Biochemist: How does a nanobody grip a site of helix and loop where acidic side chains sit among lysines and hydrophobic groups? Charges buried there need partners to replace their water. The target is a putative XRE family transcriptional regulator from Lactococcus.

Target sequence: MTNETLPLKKHRLLHDLTQKQVAEKIGVSKEAVSNWERGLTFPTPPNIDKLCELYDTNYTLINFYPNIPFNGISKHLTT

Starting nanobody: QVQLVESGGGLVQAGGSLTLSCVASGRTDSIRRMGWFRQAPGKEREFVAAISWLLGITNYADSVKGRFTISRDDAKNTVYLQMNSLKPEETAVYYCAASLSYIRSNGASTYDYWGQGTQVTVSS

In silico complex, binder last:
Amino acid sequence: MTNETLPLKKHRLLHDLTQKQVAEKIGVSKEAVSNWERGLTFPTPPNIDKLCELYDTNYTLINFYPNIPFNGISKHLTT
Amino acid sequence: QVQLVESGGGLVQAGGSLTLSCVASGRTDSIRRMGWFRQAPGKEREFVAAISWLLGITNYADSVKGRFTISRDDAKNTVYLQMNSLKPEETAVYYCAASLSYIRSNGASTYDYWGQGTQVTVSS
């Protein structure tokens, strides 16, 4: 079994939280949460710590880049 | 690296209340979660309550929900356990514990530092 990361969106959905609920709990705007999940911006280290607390996880288990292409090749073509 | 000191234990009548305190010192910036466990004679140490370090997210053993409250005072690096409506079966040594991990496991093995314990005796 490999140690797989999950994107921020999946961590949120596993806890049955909306983006608005996460934003309220962390102390940021809903737009900040949305932008983090889409990979448009990245949370600051203090906000990463809060997200880890909220999602009951560690930094190493979060994929911050879920949709970044690898030179036009999907991940199923790599070893 | 982290030292934990409990206080506030003692003798109390059934139905009574008691507040336990746990003061953390040393490398407290590495703490991610603190909790309380208890151990009655001849029994395994059992989870009571925990609180996360940054957001104050709490969780409780089912047997204490609604009667016990865990809280934190950031300015004093102190965690409290307010125990109300105490029952004789809650007589035990209560231990404060700290974890360097964000994971909210109820297992004692996930806690890295432990206090010496404080005795709580609930008389009938």

Structural biologist: The structures are computer models, and every effect on binding is a prediction from scoring their interfaces, not a measurement. Numbering is sequential along each chain. The nanobody starts with CDR2 against the target helix bearing D49, K50, E53 and L54, and CDR3 reaching the adjoining loop at D56 and T57.

Biochemist: Take the nanobody's S52->R, in CDR2. What does the serine touch?

Structural biologist: It rests against target E53 and hydrogen-bonds to it. The mutation is predicted to diminish binding, and no reliable pose emerges. Arginine complements the charge but may be too long for the space.

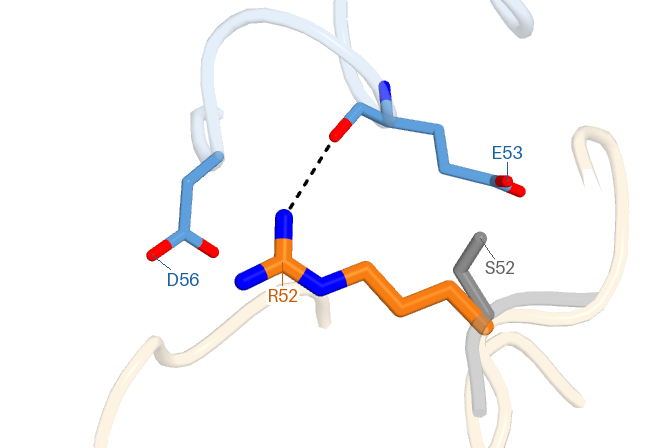
S52->R near target E53 and D56, with the old side chain gray, the new one orange and target residues blue. In every panel, a dashed line is a polar contact in that particular model; the text follows the consensus of the predictions, so the two can differ.

Biochemist: And W53->R, next door?

Structural biologist: The tryptophan hydrogen-bonds to target E53 through its backbone. This mutant is expected to be a stronger binder and becomes the working design. The same bond persists, so contacts don't explain the gain; positive charge near an acidic patch may help.

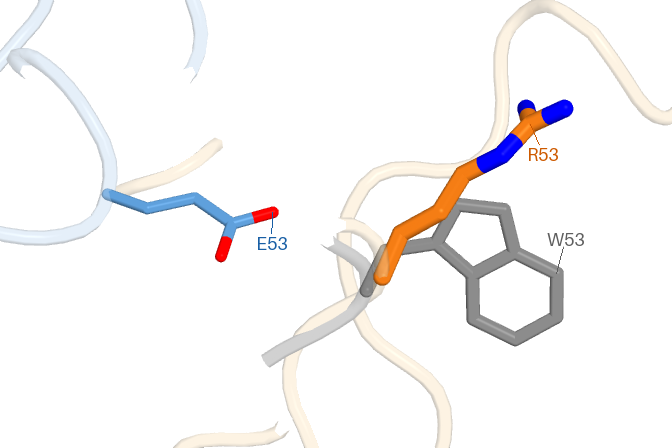
W53->R with target E53.

Biochemist: What about G56->N in CDR2 together with S101->G in CDR3?

Structural biologist: G56 only grazes target E53, and S101 has no lasting contact. The pair is predicted to boost binding, and both mutations join the working design. Contacts stay the same. Loop shape might be responsible, but neither mutation can be credited alone.

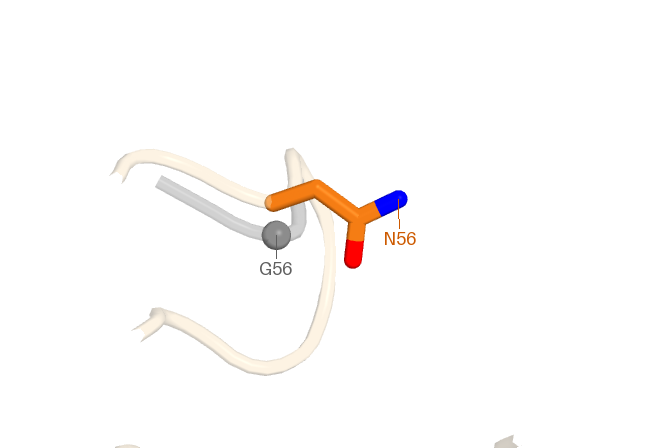
G56->N, with no target residue close enough to draw.

Biochemist: Suppose N56->G is combined with R104->D in CDR3.

Structural biologist: N56 skims target E53. R104 hydrogen-bonds to the backbone of target E53 and L54, lies against target D56 and bonds to it through its own backbone. We expect a weaker binder than the working design. G56 still skims E53, but D104 scarcely reaches D56, and the nanobody's I103 loses that residue too. Repulsion between aspartates is plausible, though the reversal at 56 may contribute.

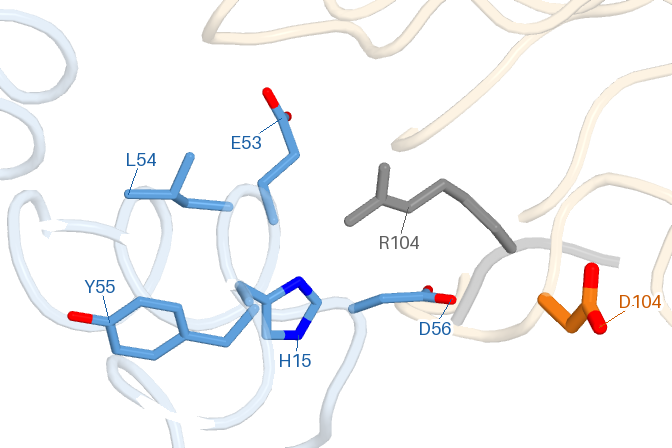
R104->D with target H15, E53, L54, Y55 and D56.

Biochemist: How do L55->M and I103->L fare together?

Structural biologist: L55, in CDR2, sits against target K50, E53 and L54, with a backbone bond to E53. I103, in CDR3, covers target D56 and T57. Binding is predicted to diminish sharply. Methionine keeps leucine's contacts and adds target I26, while L103 retains only T57. Shape may matter as well as hydrophobicity, but either mutation could be responsible.

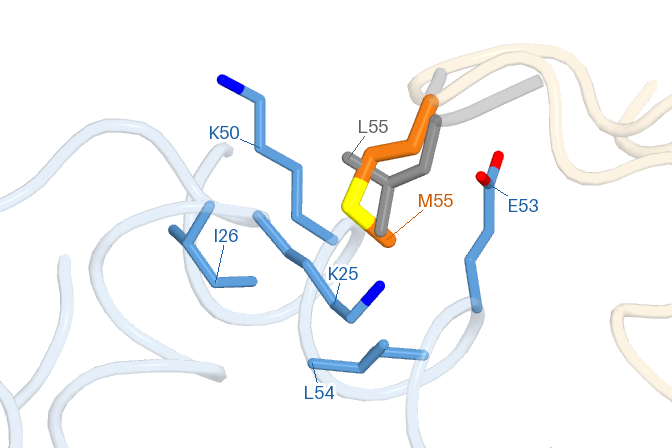
L55->M with target K25, I26, K50, E53 and L54.

Biochemist: What happens with the nanobody's own L54->F?

Structural biologist: That CDR2 leucine lies over target D49, K50 and E53, its backbone bonded to E53. Phenylalanine is predicted to boost binding and enters the working design. It keeps D49, E53 and the bond but leaves K50. Elsewhere, the nanobody's I57 and R104 lose target L54, and its Y102 loses E53. Contacts alone don't explain the gain; perhaps a flat, rigid ring fits the helix surface better.

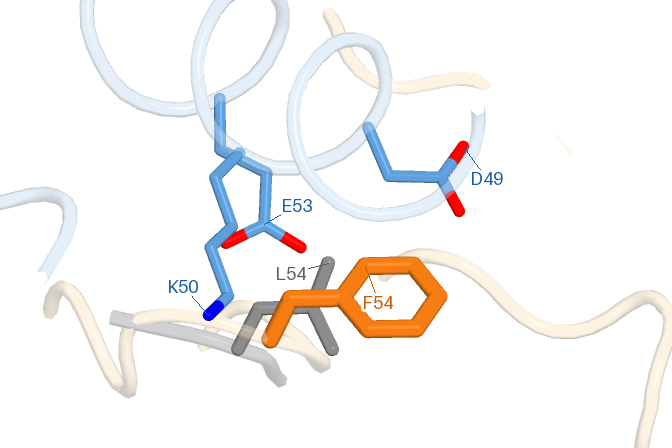
L54->F with target D49, K50 and E53.

Biochemist: Then F54->N, placing an amide there?

Structural biologist: It replaces the ring resting on target D49 and E53, and the mutant is expected to be a much weaker binder. Asparagine touches K50 and E53 and adds a hydrogen bond to E53, while R104 regains the backbone of target L54. But D49 is uncovered, and the new bonds probably cannot repay the lost nonpolar surface.

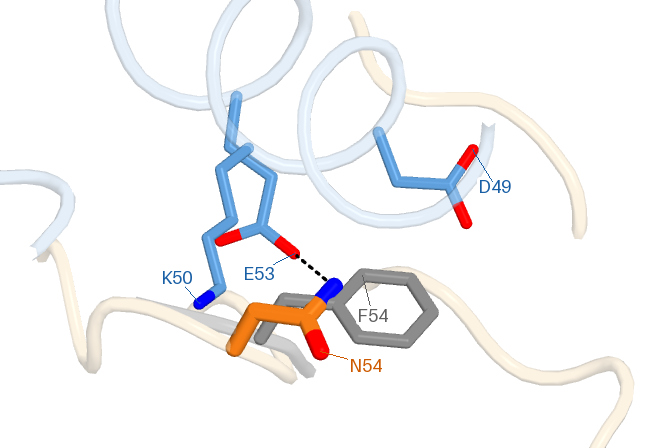
F54->N with target D49, K50 and E53.

Biochemist: And F54->R, with its positive charge?

Structural biologist: Again the ring over target D49 and E53 goes. The prediction is diminished binding. Arginine spans target P46, D49, K50 and E53 and forms a salt bridge with D49. The cost of dehydrating and ordering it may outweigh that pairing.

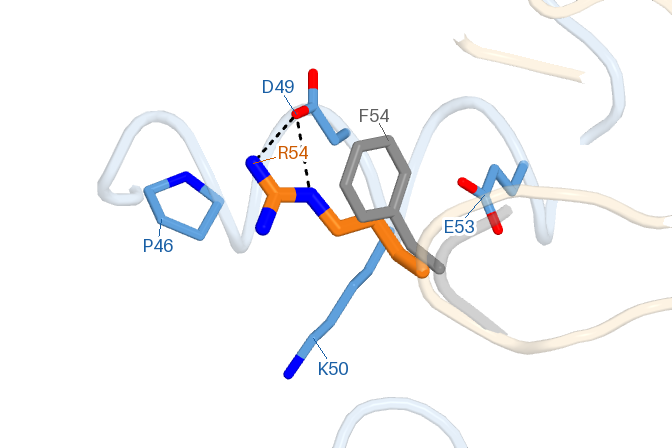
F54->R with target P46, D49, K50 and E53.

Biochemist: Back at the serine, what does S52->Y do?

Structural biologist: S52 still hydrogen-bonds to target E53. With tyrosine, a far weaker binder is expected. The ring touches E53 without that bond. Although Y102 regains E53, I103 leaves target D56 and T57, and R104 loses the salt bridge it makes with D56 in the working design. The bulk seems to lever CDR3 away.

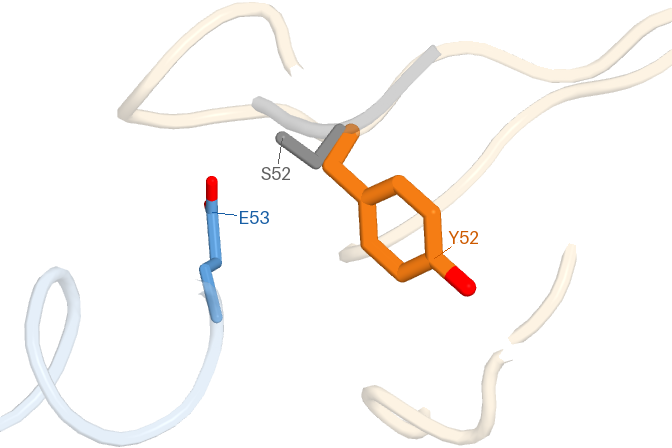
S52->Y with target E53.

Biochemist: How does F54->K compare with the working design?

Structural biologist: Trading away the ring on target D49 and E53 is predicted to diminish binding greatly. Lysine touches both, plus K50, and R104 recovers its bond to target L54, but the lysine forms no salt bridge. Arginine's flat, paired tip may explain its smaller penalty. Phenylalanine stays.

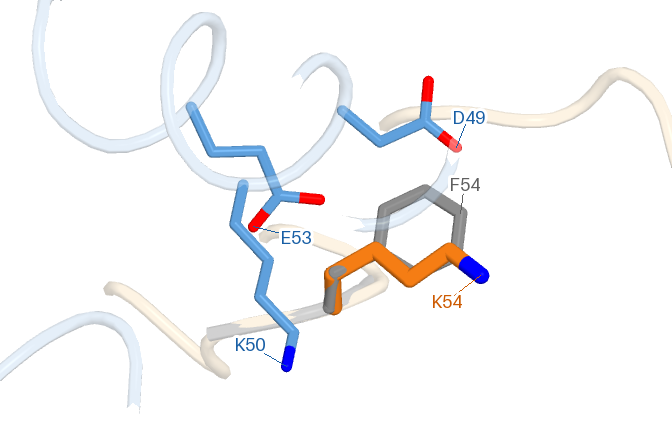
F54->K with target D49, K50 and E53.

Biochemist: What about R104->I on its own?

Structural biologist: R104 bonds to the backbone of target E53 and holds target D56 by packing, a backbone hydrogen bond and the salt bridge. This mutant is expected to be a much weaker binder. Isoleucine merely brushes D56. Like aspartate, it lacks the reach and the positively charged donors that this spot appears to need.

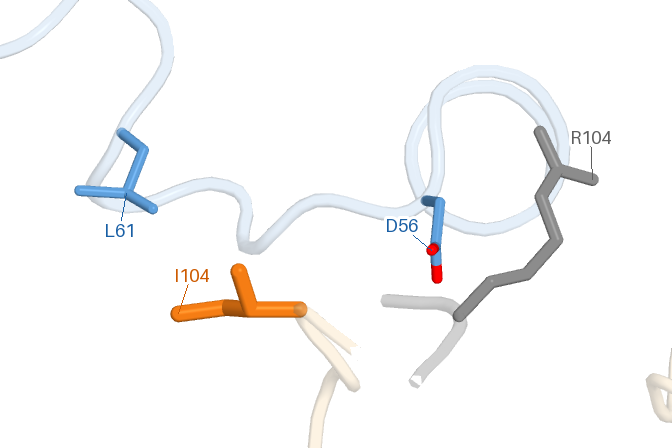
R104->I with target D56 and L61, the old binder laid onto the new pose.

Biochemist: And L55->Q?

Structural biologist: In the working design, L55 nestles against target I26, K50 and L54, its backbone bonded to E53. A large drop in binding is predicted, with no dependable pose. An amide probably suits this greasy patch, which includes the lysine's hydrocarbon stem, poorly.

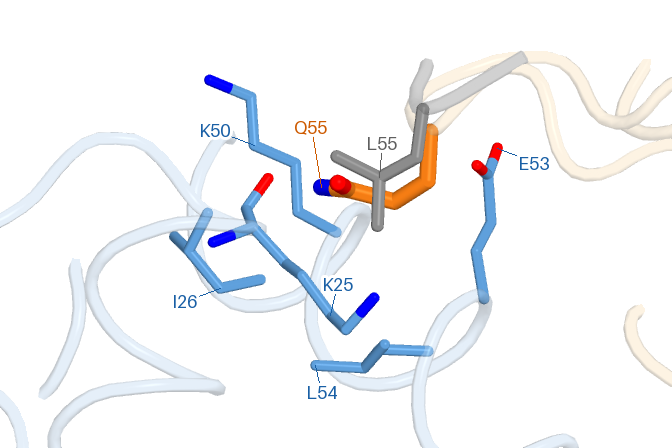
L55->Q with target K25, I26, K50, E53 and L54, the mutant laid onto the earlier design's pose.

Biochemist: What follows from S52->I?

Structural biologist: It removes the hydroxyl bonded to target E53 and is predicted to diminish binding severely. The models give no trustworthy placement. Isoleucine cannot supply that bond, and its branching may crowd the glutamate.

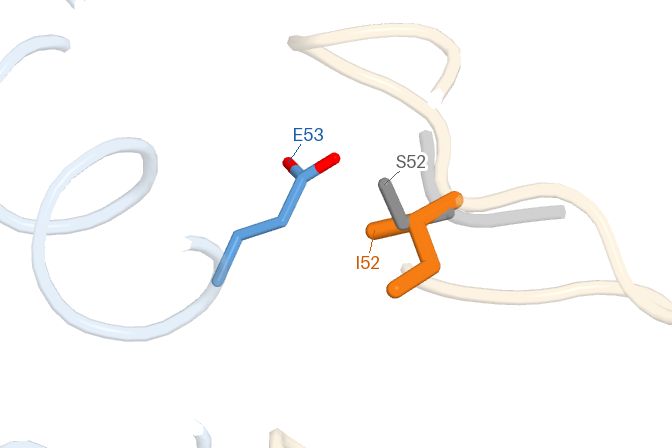
S52->I with target E53.

Biochemist: In CDR3, how about I103->D?

Structural biologist: The isoleucine leans on target D56 and T57. The mutant should be a far weaker binder, by prediction. That packing disappears and the new carboxylate sits near D56, so repulsion likely compounds the loss, even though Y102 regains target E53.

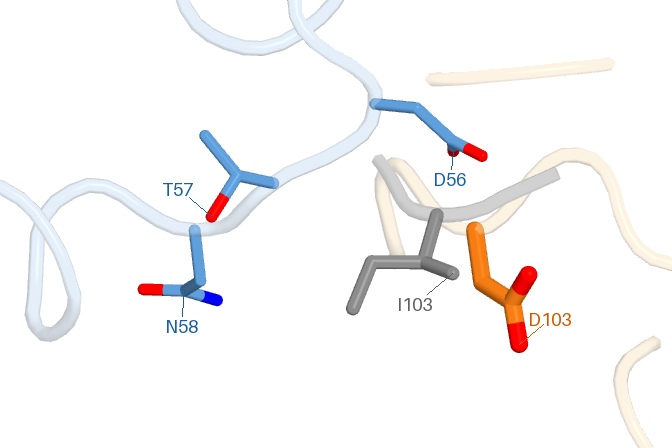
I103->D with target D56, T57 and N58.

Biochemist: What does a ring do at 55, with L55->Y?

Structural biologist: It replaces the leucine against target I26, K50 and L54. We expect a much weaker binder, and no convincing pose is found. Tyrosine may be too large and too polar at its tip for a patch that leucine fits.

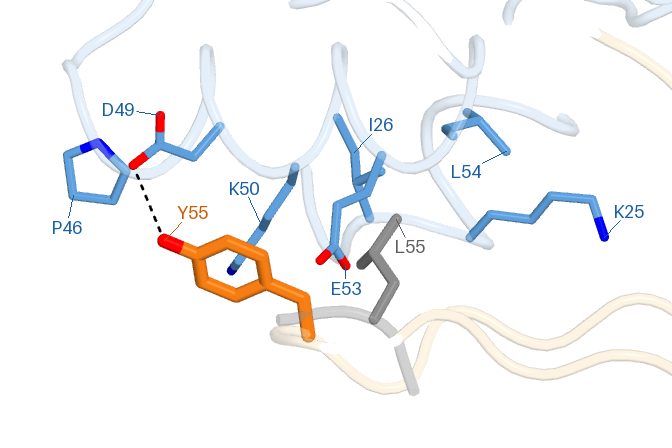
L55->Y with target K25, I26, P46, D49, K50, E53 and L54.

Biochemist: And Y102->L in CDR3?

Structural biologist: Y102 hydrogen-bonds to target D49 and lies against D49 and C52. The mutation is predicted to diminish binding markedly. Leucine keeps only C52, suggesting that the position needs both the ring's reach and its hydroxyl, though their shares are not separated.

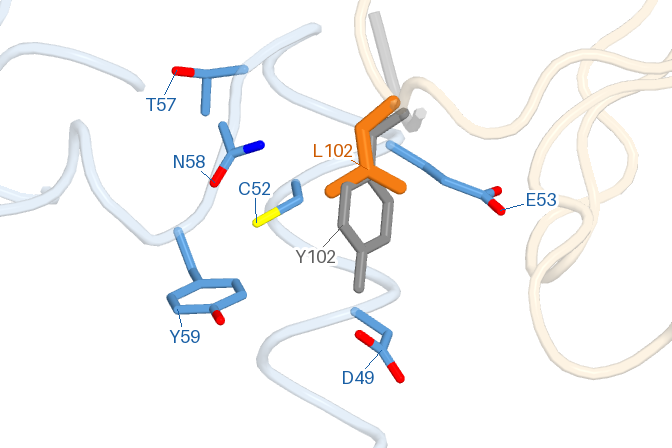
Y102->L with target D49, C52, E53, T57, N58 and Y59.

Biochemist: Over in CDR1, what about R32->F?

Structural biologist: R32 makes only glancing contact with target D49 and E53. A weaker binder is expected. Phenylalanine just grazes E53, and R104 loses its salt bridge with target D56. The arginine may help through longer-range attraction or by supporting the other loops.

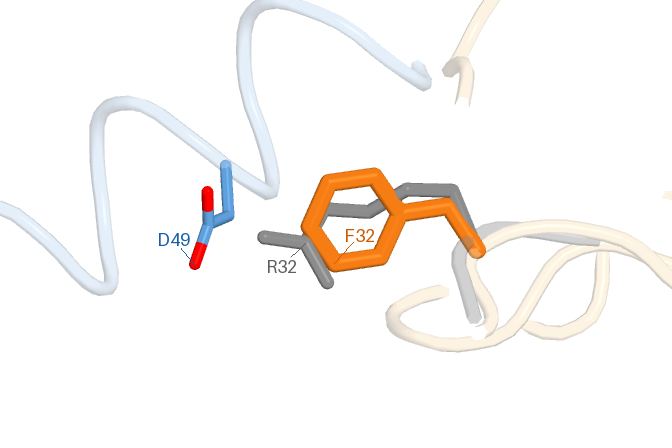
R32->F with target D49.

Biochemist: What does S52->R do in the present working design?

Structural biologist: The serine is bonded to target E53 as before, and here binding is predicted to diminish steeply. Arginine touches E53 and forms a salt bridge with target D56, but the serine's bond is gone, I103 leaves D56 and T57, and R104 loses E53's backbone. As with tyrosine, bulk apparently displaces CDR3.

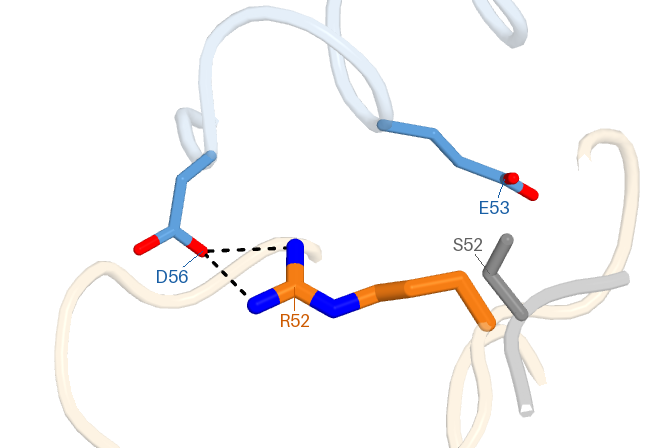
S52->R with target E53 and D56.

Biochemist: And S52->A together with L55->D?

Structural biologist: These replace the hydroxyl on target E53 and the leucine on target I26, K50 and L54. The mutant is expected to be a far weaker binder and has no credible pose. Losing a hydrogen bond and putting charge on a greasy patch could both hurt; their effects cannot be separated.

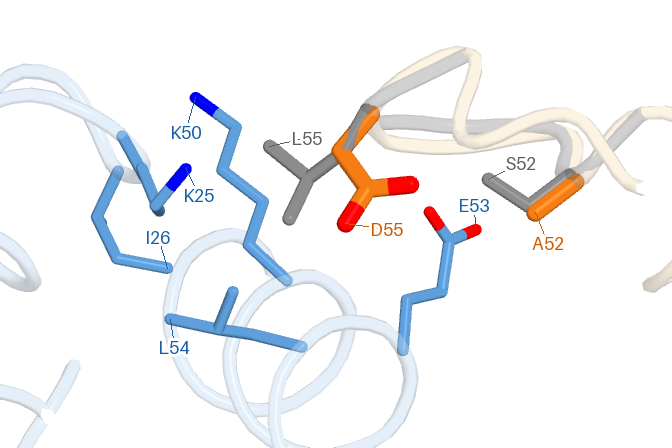
L55->D and S52->A with target K25, I26, K50, E53 and L54, the mutant laid onto the earlier design's pose.

Biochemist: Which design is best overall?

Structural biologist: The one carrying W53->R, L54->F, G56->N and S101->G. It is expected to be a much stronger binder than the start, though confidence in its modelled interface is only moderate.

Final nanobody: QVQLVESGGGLVQAGGSLTLSCVASGRTDSIRRMGWFRQAPGKEREFVAAISRFLNITNYADSVKGRFTISRDDAKNTVYLQMNSLKPEETAVYYCAASLGYIRSNGASTYDYWGQGTQVTVSS

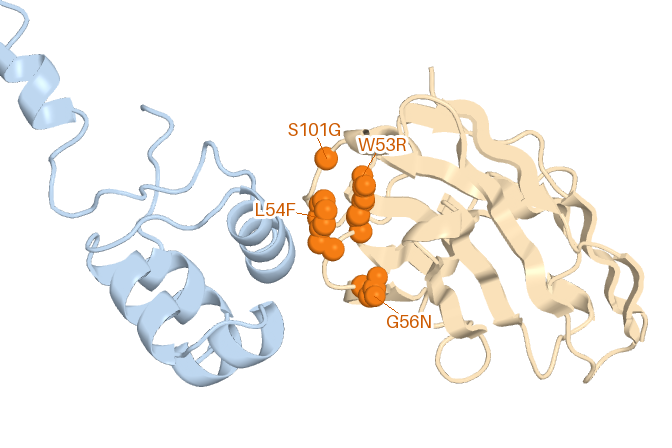
The final complex, target pale blue and nanobody pale orange, with side chains that differ from the start as orange spheres.

Biochemist: So what does this target want from a binder?

Structural biologist: The predictions favor surrounding target E53 with hydrogen bonds, from a small serine at nanobody position 52 and the backbone of positions 53 to 55. They prefer phenylalanine at 54, over target D49 and E53, and leucine at 55, against target I26, K50 and L54. In CDR3 they favor Y102 for target D49 and C52, I103 for target D56 and T57, and R104 for D56 and the backbone of E53. Arginine is preferred at the peripheral positions 32 and 53, and N56 with G101 is supported only as a pair.

They argue against bulk at 52, polar or charged side chains at 54 and 55, and acidic residues facing target D56. Even on this acidic surface, a new salt bridge is not predicted to pay when it costs well-fitted packing.